Working through a two-helix minibinder against a glycosyltransferase family 9 protein

The target is a glycosyltransferase family 9 protein from Flavobacteriaceae, possibly one domain of the full sequence. Enzymes of this family transfer sugars. Every structure and every binding result below is the output of a computer model; nothing here is measured.

Target sequence: MKVLVIQQKMIGDVLTSTVLFEVLRNHFPEAELHYLVNSHTIPVIENNPVIDKVIPFTNEVESSKSEFKALRESVKKEGYDVVIDAYAKISSAWIAKSSGAKYRISYKKWYTQFAYTHTFSRHTMSLTQAGLAIENRLMLL

The site combines helices, strands and loops. One target helix offers Leu15, Thr16, Val19, Leu20 and Val23, with Asp13 and Glu22 adding negative charge. A second helix offers Ala130, Ile134, Arg137 and Leu138. Strands contribute Ile84, Tyr103, Ile105, His118 and Phe120, and a loop supplies Arg122, His123 and Thr124. The surface is thus largely greasy, with charged and polar groups among the greasy ones.

The binder is a 66-residue minibinder: helix 1, a short loop, then helix 2. In each round, one substitution is tried on the best design so far, called the incumbent.

Starting binder sequence: MSREEKARKSTKSMEKEAEEMFERRIREFGEKYGFSEEDYKQIKEQMKDVIELLREVFQVLLFNLA

Predicted complex (target, then binder):
């Protein structure tokens, strides 16, 4: 089983979402687990042994249609069985859709629901203020 | 025990597992990067979002891969 997790929020969210990988590893020891994150958040996860591959979402991918298309083509070629989109924005929704994965799971939003096979209503809202404080400290590394 | 009841018990066990892992990992990162008390509090709030996501992912995978 090949799984992609997308988390393009701040460093705190990227860090806390690594627990998802640990639980998946314990219950699916044969799974290949990939993590798509914004490039500046990579330092908090780059040495985590439960993550088999890190896929950077770069500034070039964000600002260039051809770079974004190349990323989506690369994700499609990986052949993921499961995509877990913890970001749930238009760009991550298109990455998930382009993957062709049989199971694409995310939060329920009317403008991104086209991309997912399973959605759920979110009971909590994360505030970005806490992630900003941690992000400022980690940017000094 | 019904299939639904088994899934609820497995999900509850997974949630406890995830909370224990989170406490260990957050302590390790806090020591490595020097998290303040405020950082720990804020990270614990973010944990609730991760636990909710895990619950839904685990239910989908158990129903479709079991």
């Amino acid at each position: 089983m090949k799984v992609l997790v997308i988390q393009q929020k701040m460093i705190g969210d990227v860090l806390t979402s690594t627990v998802l990988f640990e639980v998946l590893r314990n219950h699916f020891p044969e799974a290949e687990l990939h993590y798509l994150v914004n490039s500046h958040t990579i330092p908090v996860i780059e040495n985590n042994p439960v993550i088999d591959k890190v896929i950077p979402f770069t500034n070039e991918v964000e600002s260039s249609k051809s770079e974004f298309k190349a990323l989506r083509e690369s994700v499609k070629k990986e052949g993921y069985d499961v995509v877990i989109d913890a970001y749930a924005k238009i760009s991550s929704a298109w990455i998930a859709k382009s993957s062709g994965a049989k199971y694409r799971i995310s939060y329920k939003k009317w403008y991104t629901q086209f991309a997912y096979t399973h959605t759920f209503s979110r009971h909590t809202m994360s505030l970005t203020q806490a992630g900003l404080a941690i992000e400022n400290r980690l940017m000094l590394l | 025990m019904s299939r639904e009841e088994k899934a609820r018990k497995s999900t509850k066990s997974m949630e406890k597992e995830a909370e224990e892992m989170f406490e260990r990992r957050i302590r390790e990162f806090g020591e490595k990067y020097g998290f303040s008390e405020e950082d720990y509090k804020q990270i614990k709030e973010q944990m609730k979002d991760v636990i909710e996501l895990l619950r839904e992912v685990f239910q989908v995978l158990l129903f479709n891969l079991a």

Problem: I would appreciate knowing whether E56M, on the binder's helix 2, tends to improve or spoil binding to the target.

Solution: It is predicted to spoil it, and the incumbent stays. Glu56 rests against the target's Phe120; Met56 keeps that contact and adds Ile105 and His118. Elsewhere, the binder's Ile43 loses its contact with Thr16. The local contacts grow while the prediction worsens, so they do not explain the result.

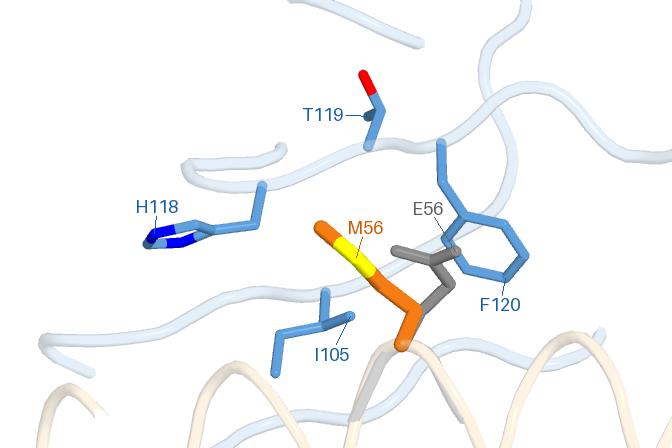
Close-up of E56M, with the old side chain gray, the new one orange and the target's Ile105, His118, Thr119 and Phe120 blue. These views use one predicted model apiece and draw its polar contacts as dashes; the description keeps to bonds found in a majority of the models.

Problem: When you have a moment, how does the F35M variant, changed in the loop between the binder's helices, compare with the incumbent in affinity for the target?

Solution: It is predicted to fall short, so the incumbent stays. Phe35 sits against the target's Ile134; Met35 makes only slight contact with Arg137. The binder's Arg25 gains a hydrogen bond to Thr18, but Ile43 loses Thr16 and Asp49 loses its hydrogen bond to Thr124. A likely reason is the lost greasy contact with Ile134.

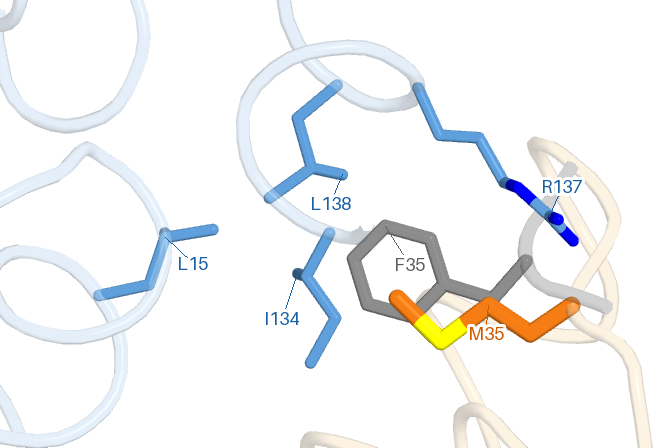
Close-up of F35M, with the target's Leu15, Ile134, Arg137 and Leu138.

Problem: If we introduce F35Y at that same loop position, should we expect the binder to improve?

Solution: No, the model expects a decline, and the incumbent stays. Tyr35 keeps the aromatic ring but touches the target's Ile134, Arg137 and Leu138 only lightly, where Phe35 has a firm contact with Ile134. The binder's Asp39 also loses Ile134, and Ile43 loses Thr16. The added hydroxyl perhaps suits this greasy spot poorly.

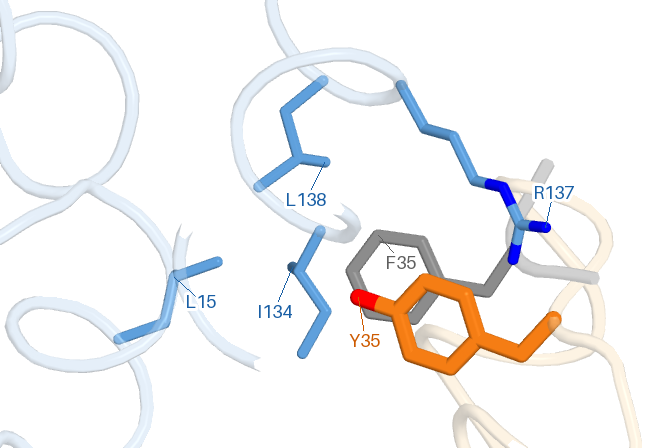
Close-up of F35Y, with the target's Leu15, Ile134, Arg137 and Leu138.

Problem: Should I expect I43P, within the binder's helix 2, to boost binding?

Solution: No, a large decline is predicted, and the incumbent stays. Ile43 lies against the target's Thr16 and Ile134. With Pro43 the model finds no placement it trusts, so there are no new contacts to compare. Proline generally disrupts the middle of a helix, which is the probable cause.

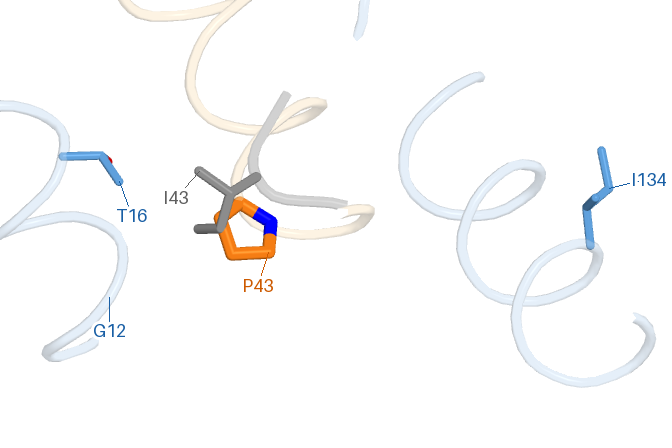
Close-up of I43P, with the target's Gly12, Thr16 and Ile134.

Problem: Could you kindly say whether, after V60L near the end of helix 2, the binder attaches to the target better than before?

Solution: No, it is predicted to attach less well, and the incumbent stays. Val60 touches the target's Tyr103, Ile105 and His118; Leu60 keeps the last two and loses Tyr103. The neighboring Leu61 also loses Val82. Perhaps the larger side chain fits less well here, though both are greasy.

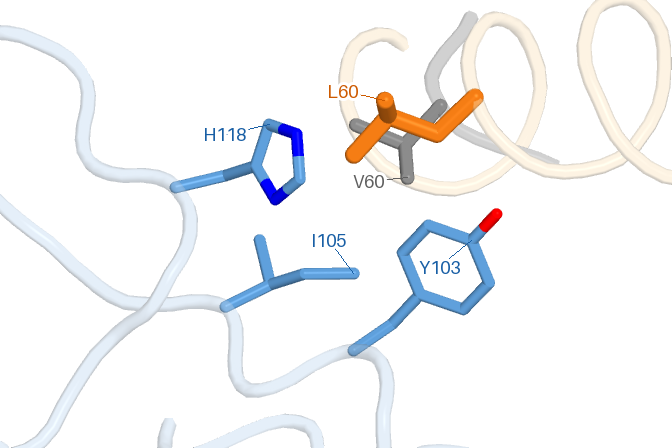
Close-up of V60L, with the target's Tyr103, Ile105 and His118.

Problem: Does the E52F substitution, on helix 2, tend to improve or spoil binding to the target?

Solution: It is predicted to do neither, so the incumbent stays. Glu52 hydrogen-bonds to His123 of the target, at both its side chain and its backbone. Phe52 gives up those bonds and lies against Phe120, Ser121, Arg122 and His123. Elsewhere, the binder's Leu53 loses Ala86 and Val57 loses Ile105, while Gln46 gains Thr16. Broader contact may roughly offset the lost hydrogen bonds.

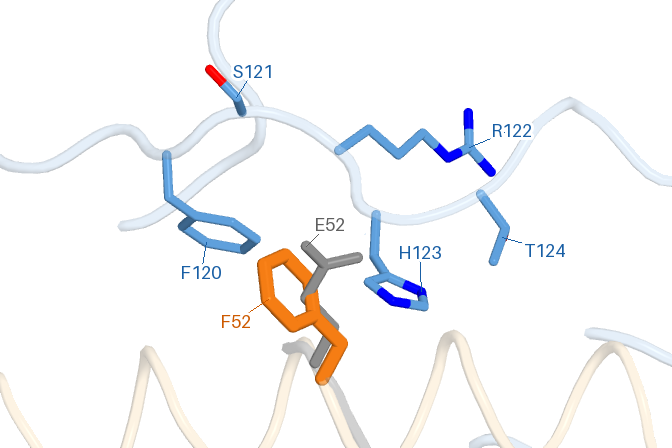
Close-up of E52F, with the target's Phe120, Ser121, Arg122, His123 and Thr124.

Problem: I would like to know how the Q42E variant, also on helix 2, compares with the incumbent in its affinity for the target.

Solution: It is predicted to match the incumbent closely, and the incumbent stays. Gln42 touches the target's Ala130. Glu42 instead meets Gly131, Ala133 and Ile134, and its side chain hydrogen-bonds to the backbone of Ile134. The binder's Arg25 also gains Val19. These apparent gains bring no predicted benefit, and the contacts do not show why.

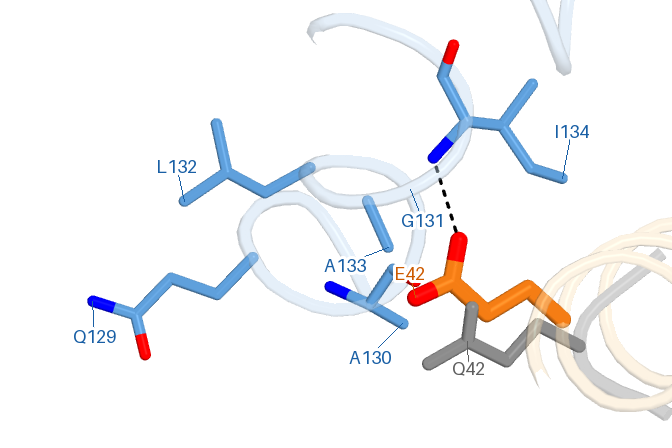
Close-up of Q42E, with the target's Gln129, Ala130, Gly131, Leu132, Ala133 and Ile134.

Problem: If we introduce F29W, on the binder's helix 1, should we expect the binder to improve?

Solution: Yes, a large improvement is predicted, and F29W is carried forward in a new incumbent. Phe29 rests on the target's Leu15; Trp29 keeps that contact and adds Thr16. The larger aromatic surface probably helps, though one extra contact is a modest change beside so large a gain.

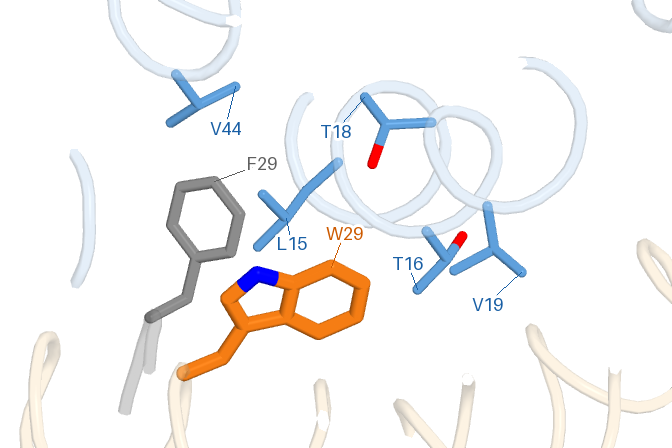
Close-up of F29W, with the target's Leu15, Thr16, Thr18, Val19 and Val44.

Problem: Should I expect Y33K, at the end of helix 1, to boost binding?

Solution: No, a decline is predicted, and the incumbent with Trp29 stays. Tyr33 lies among the target's Leu15, Leu138 and Leu141. Lys33 keeps only Leu141 of these, adding contact with Leu140 and a hydrogen bond to that residue's backbone. The binder's Phe35 gains Leu138. A charged chain seems a poor replacement for an aromatic ring among leucines.

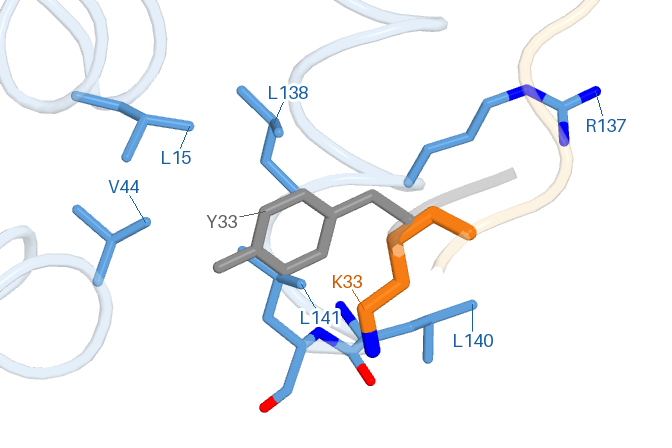
Close-up of Y33K, with the target's Leu15, Val44, Arg137, Leu138, Leu140 and Leu141.

Problem: After I43E, on helix 2, does the binder attach to the target better than before?

Solution: No, it is predicted to attach less well, and the incumbent stays. Ile43 packs against the target's Thr16 and Ile134; Glu43 makes a hydrogen bond to Thr16 but loses Ile134. The binder's Asp39 loses Ile134 too, while Leu61 gains Met1. The new hydrogen bond probably does not repay the lost greasy contact.

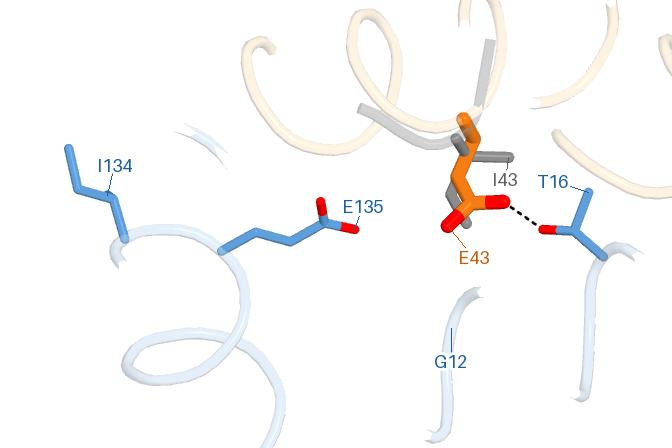
Close-up of I43E, with the target's Gly12, Thr16, Ile134 and Glu135.

Problem: Please let me know whether Y33F, at the end of helix 1, tends to improve or spoil binding to the target.

Solution: It is predicted to do neither, so the incumbent stays. Tyr33 and Phe33 touch the same target residues: Leu15, Leu138 and Leu141. The two side chains differ only by a hydroxyl, which therefore seems to matter little here.

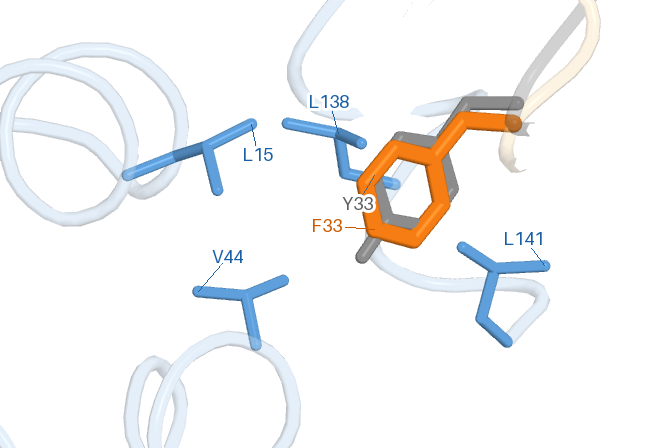
Close-up of Y33F, with the target's Leu15, Val44, Leu138 and Leu141.

Problem: How does the N64G variant, near the binder's C-terminal end, compare with the incumbent in its affinity for the target?

Solution: It is predicted to match the incumbent closely, and the incumbent stays. Asn64 touches the target's Tyr103, while Gly64, having no side chain, keeps no lasting contact. The Tyr103 contact from this position probably contributes little.

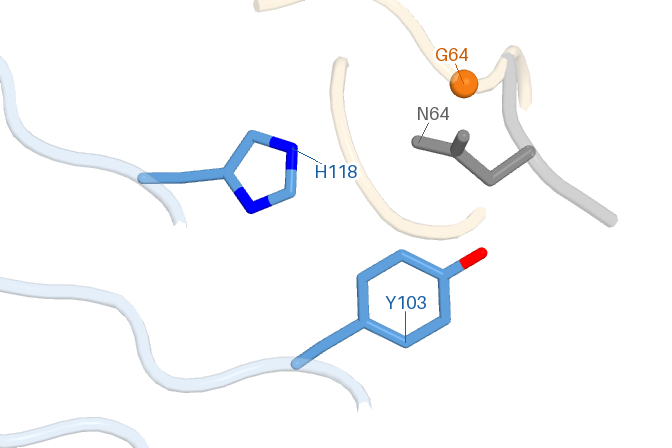
Close-up of N64G, with the target's Tyr103 and His118.

Problem: If we introduce F22I, on helix 1, should we expect the binder to improve?

Solution: No, no meaningful change is predicted, and the incumbent stays. Phe22 touches the target's Thr16 and Val19; Ile22 keeps only Val19. Around it, the binder's Met47 gains both Thr16 and Val19 and Arg25 packs against Glu22, while Met21 loses Val19. The neighbors' new contacts may compensate for the smaller side chain.

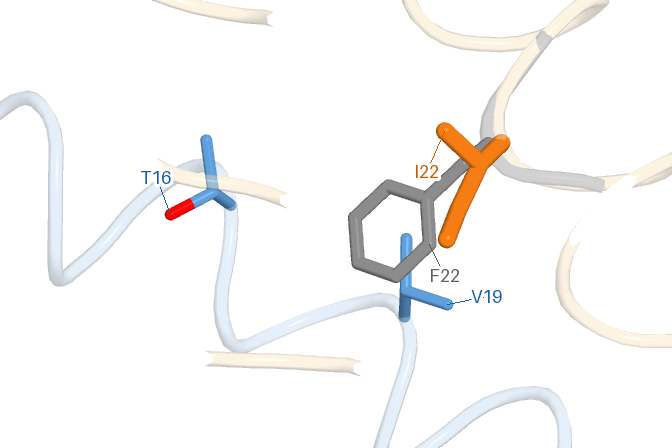
Close-up of F22I, with the target's Thr16 and Val19.

Problem: Should I expect Y33D, at the end of helix 1, to boost binding?

Solution: No, a large decline is predicted, and the incumbent stays. Of Tyr33's contacts with the target's Leu15, Leu138 and Leu141, Asp33 keeps only Leu141. The binder's Lys32 gains Leu141 and Phe35 gains Leu138, evidently without making up the difference. A short, negatively charged side chain is probably badly suited to this leucine-rich patch.

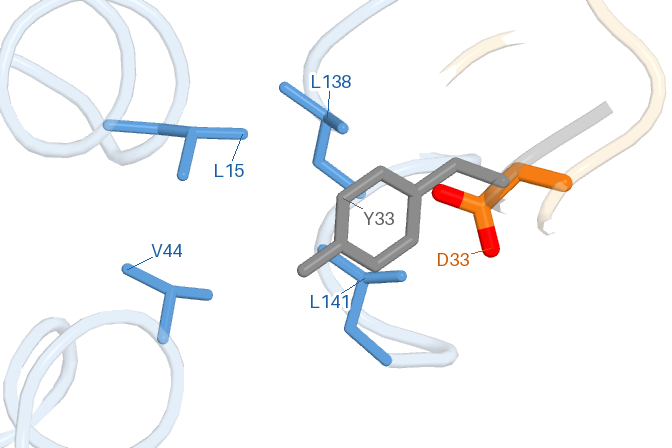
Close-up of Y33D, with the target's Leu15, Val44, Leu138 and Leu141.

Problem: Would the binder attach to the target better than before after Q42D, on helix 2?

Solution: No, it is predicted to attach about as before, and the incumbent stays. Gln42 touches the target's Ala130 and Ile134; Asp42 keeps Ile134 and loses Ala130. That contact with Ala130 is probably worth little.

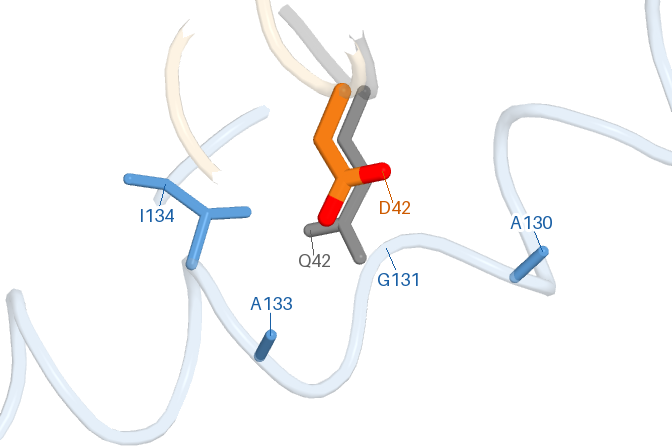
Close-up of Q42D, with the target's Ala130, Gly131, Ala133 and Ile134.

Problem: Does M21I, on helix 1, tend to improve or spoil binding to the target?

Solution: It is predicted to improve it, and M21I is carried forward alongside F29W. Met21 touches the target's Val19, Glu22 and Val23; Ile21 keeps the first two. The binder's Met47 gains Val19 and Leu53 gains Leu20, but Phe22 loses Thr16 and Asp49 comes near the like-charged Asp13. With gains and losses so mixed, the contacts do not clearly explain the improvement.

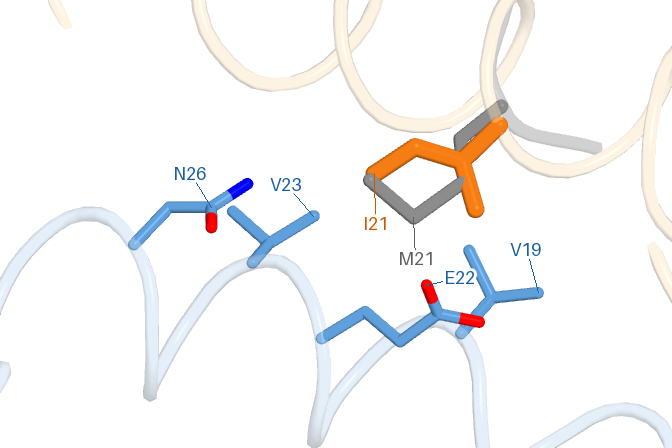
Close-up of M21I, with the target's Val19, Glu22, Val23 and Asn26.

The best design overall is therefore the starting binder with F29W and M21I, predicted to bind far better than the start.

Final binder sequence: MSREEKARKSTKSMEKEAEEIFERRIREWGEKYGFSEEDYKQIKEQMKDVIELLREVFQVLLFNLA

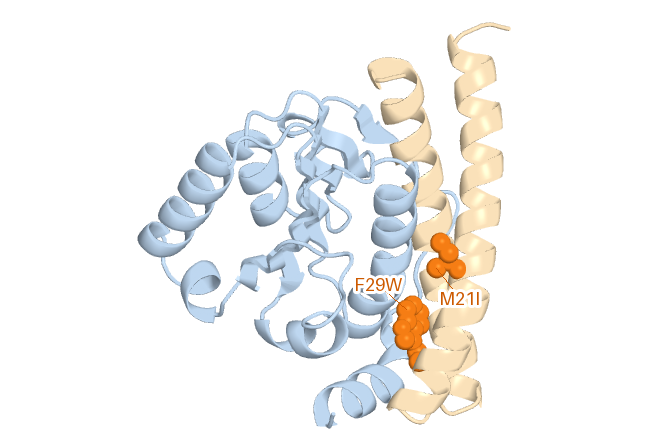
The whole final complex, with the target pale blue, the binder pale orange and the side chains that differ from the start shown as orange spheres.

What does this target want from a binder? The predictions favor a large aromatic at position 29, where Trp beats Phe against the target's Leu15 and Thr16. They favor an aromatic at 33, Tyr or Phe alike, among Leu15, Leu138 and Leu141; Lys is worse there and Asp far worse. At 35, Phe against Ile134 is preferred to Met or Tyr. At 43, greasy Ile is preferred to Glu, and proline is to be avoided. Val suits 60 better than Leu, and Ile suits 21 better than Met, though the reason at 21 is unclear. Glu at 56 is preferred to Met, again without a clear explanation.

Positions 22, 42, 52 and 64 tolerate the changes tried, so they offer room for adjustment. The final model also pairs the binder's Arg25 with Glu22, Asp39 with Arg137 and Asp49 with Arg122. No round changes those three binder residues, so keeping their charges is a sensible default, not a tested lesson.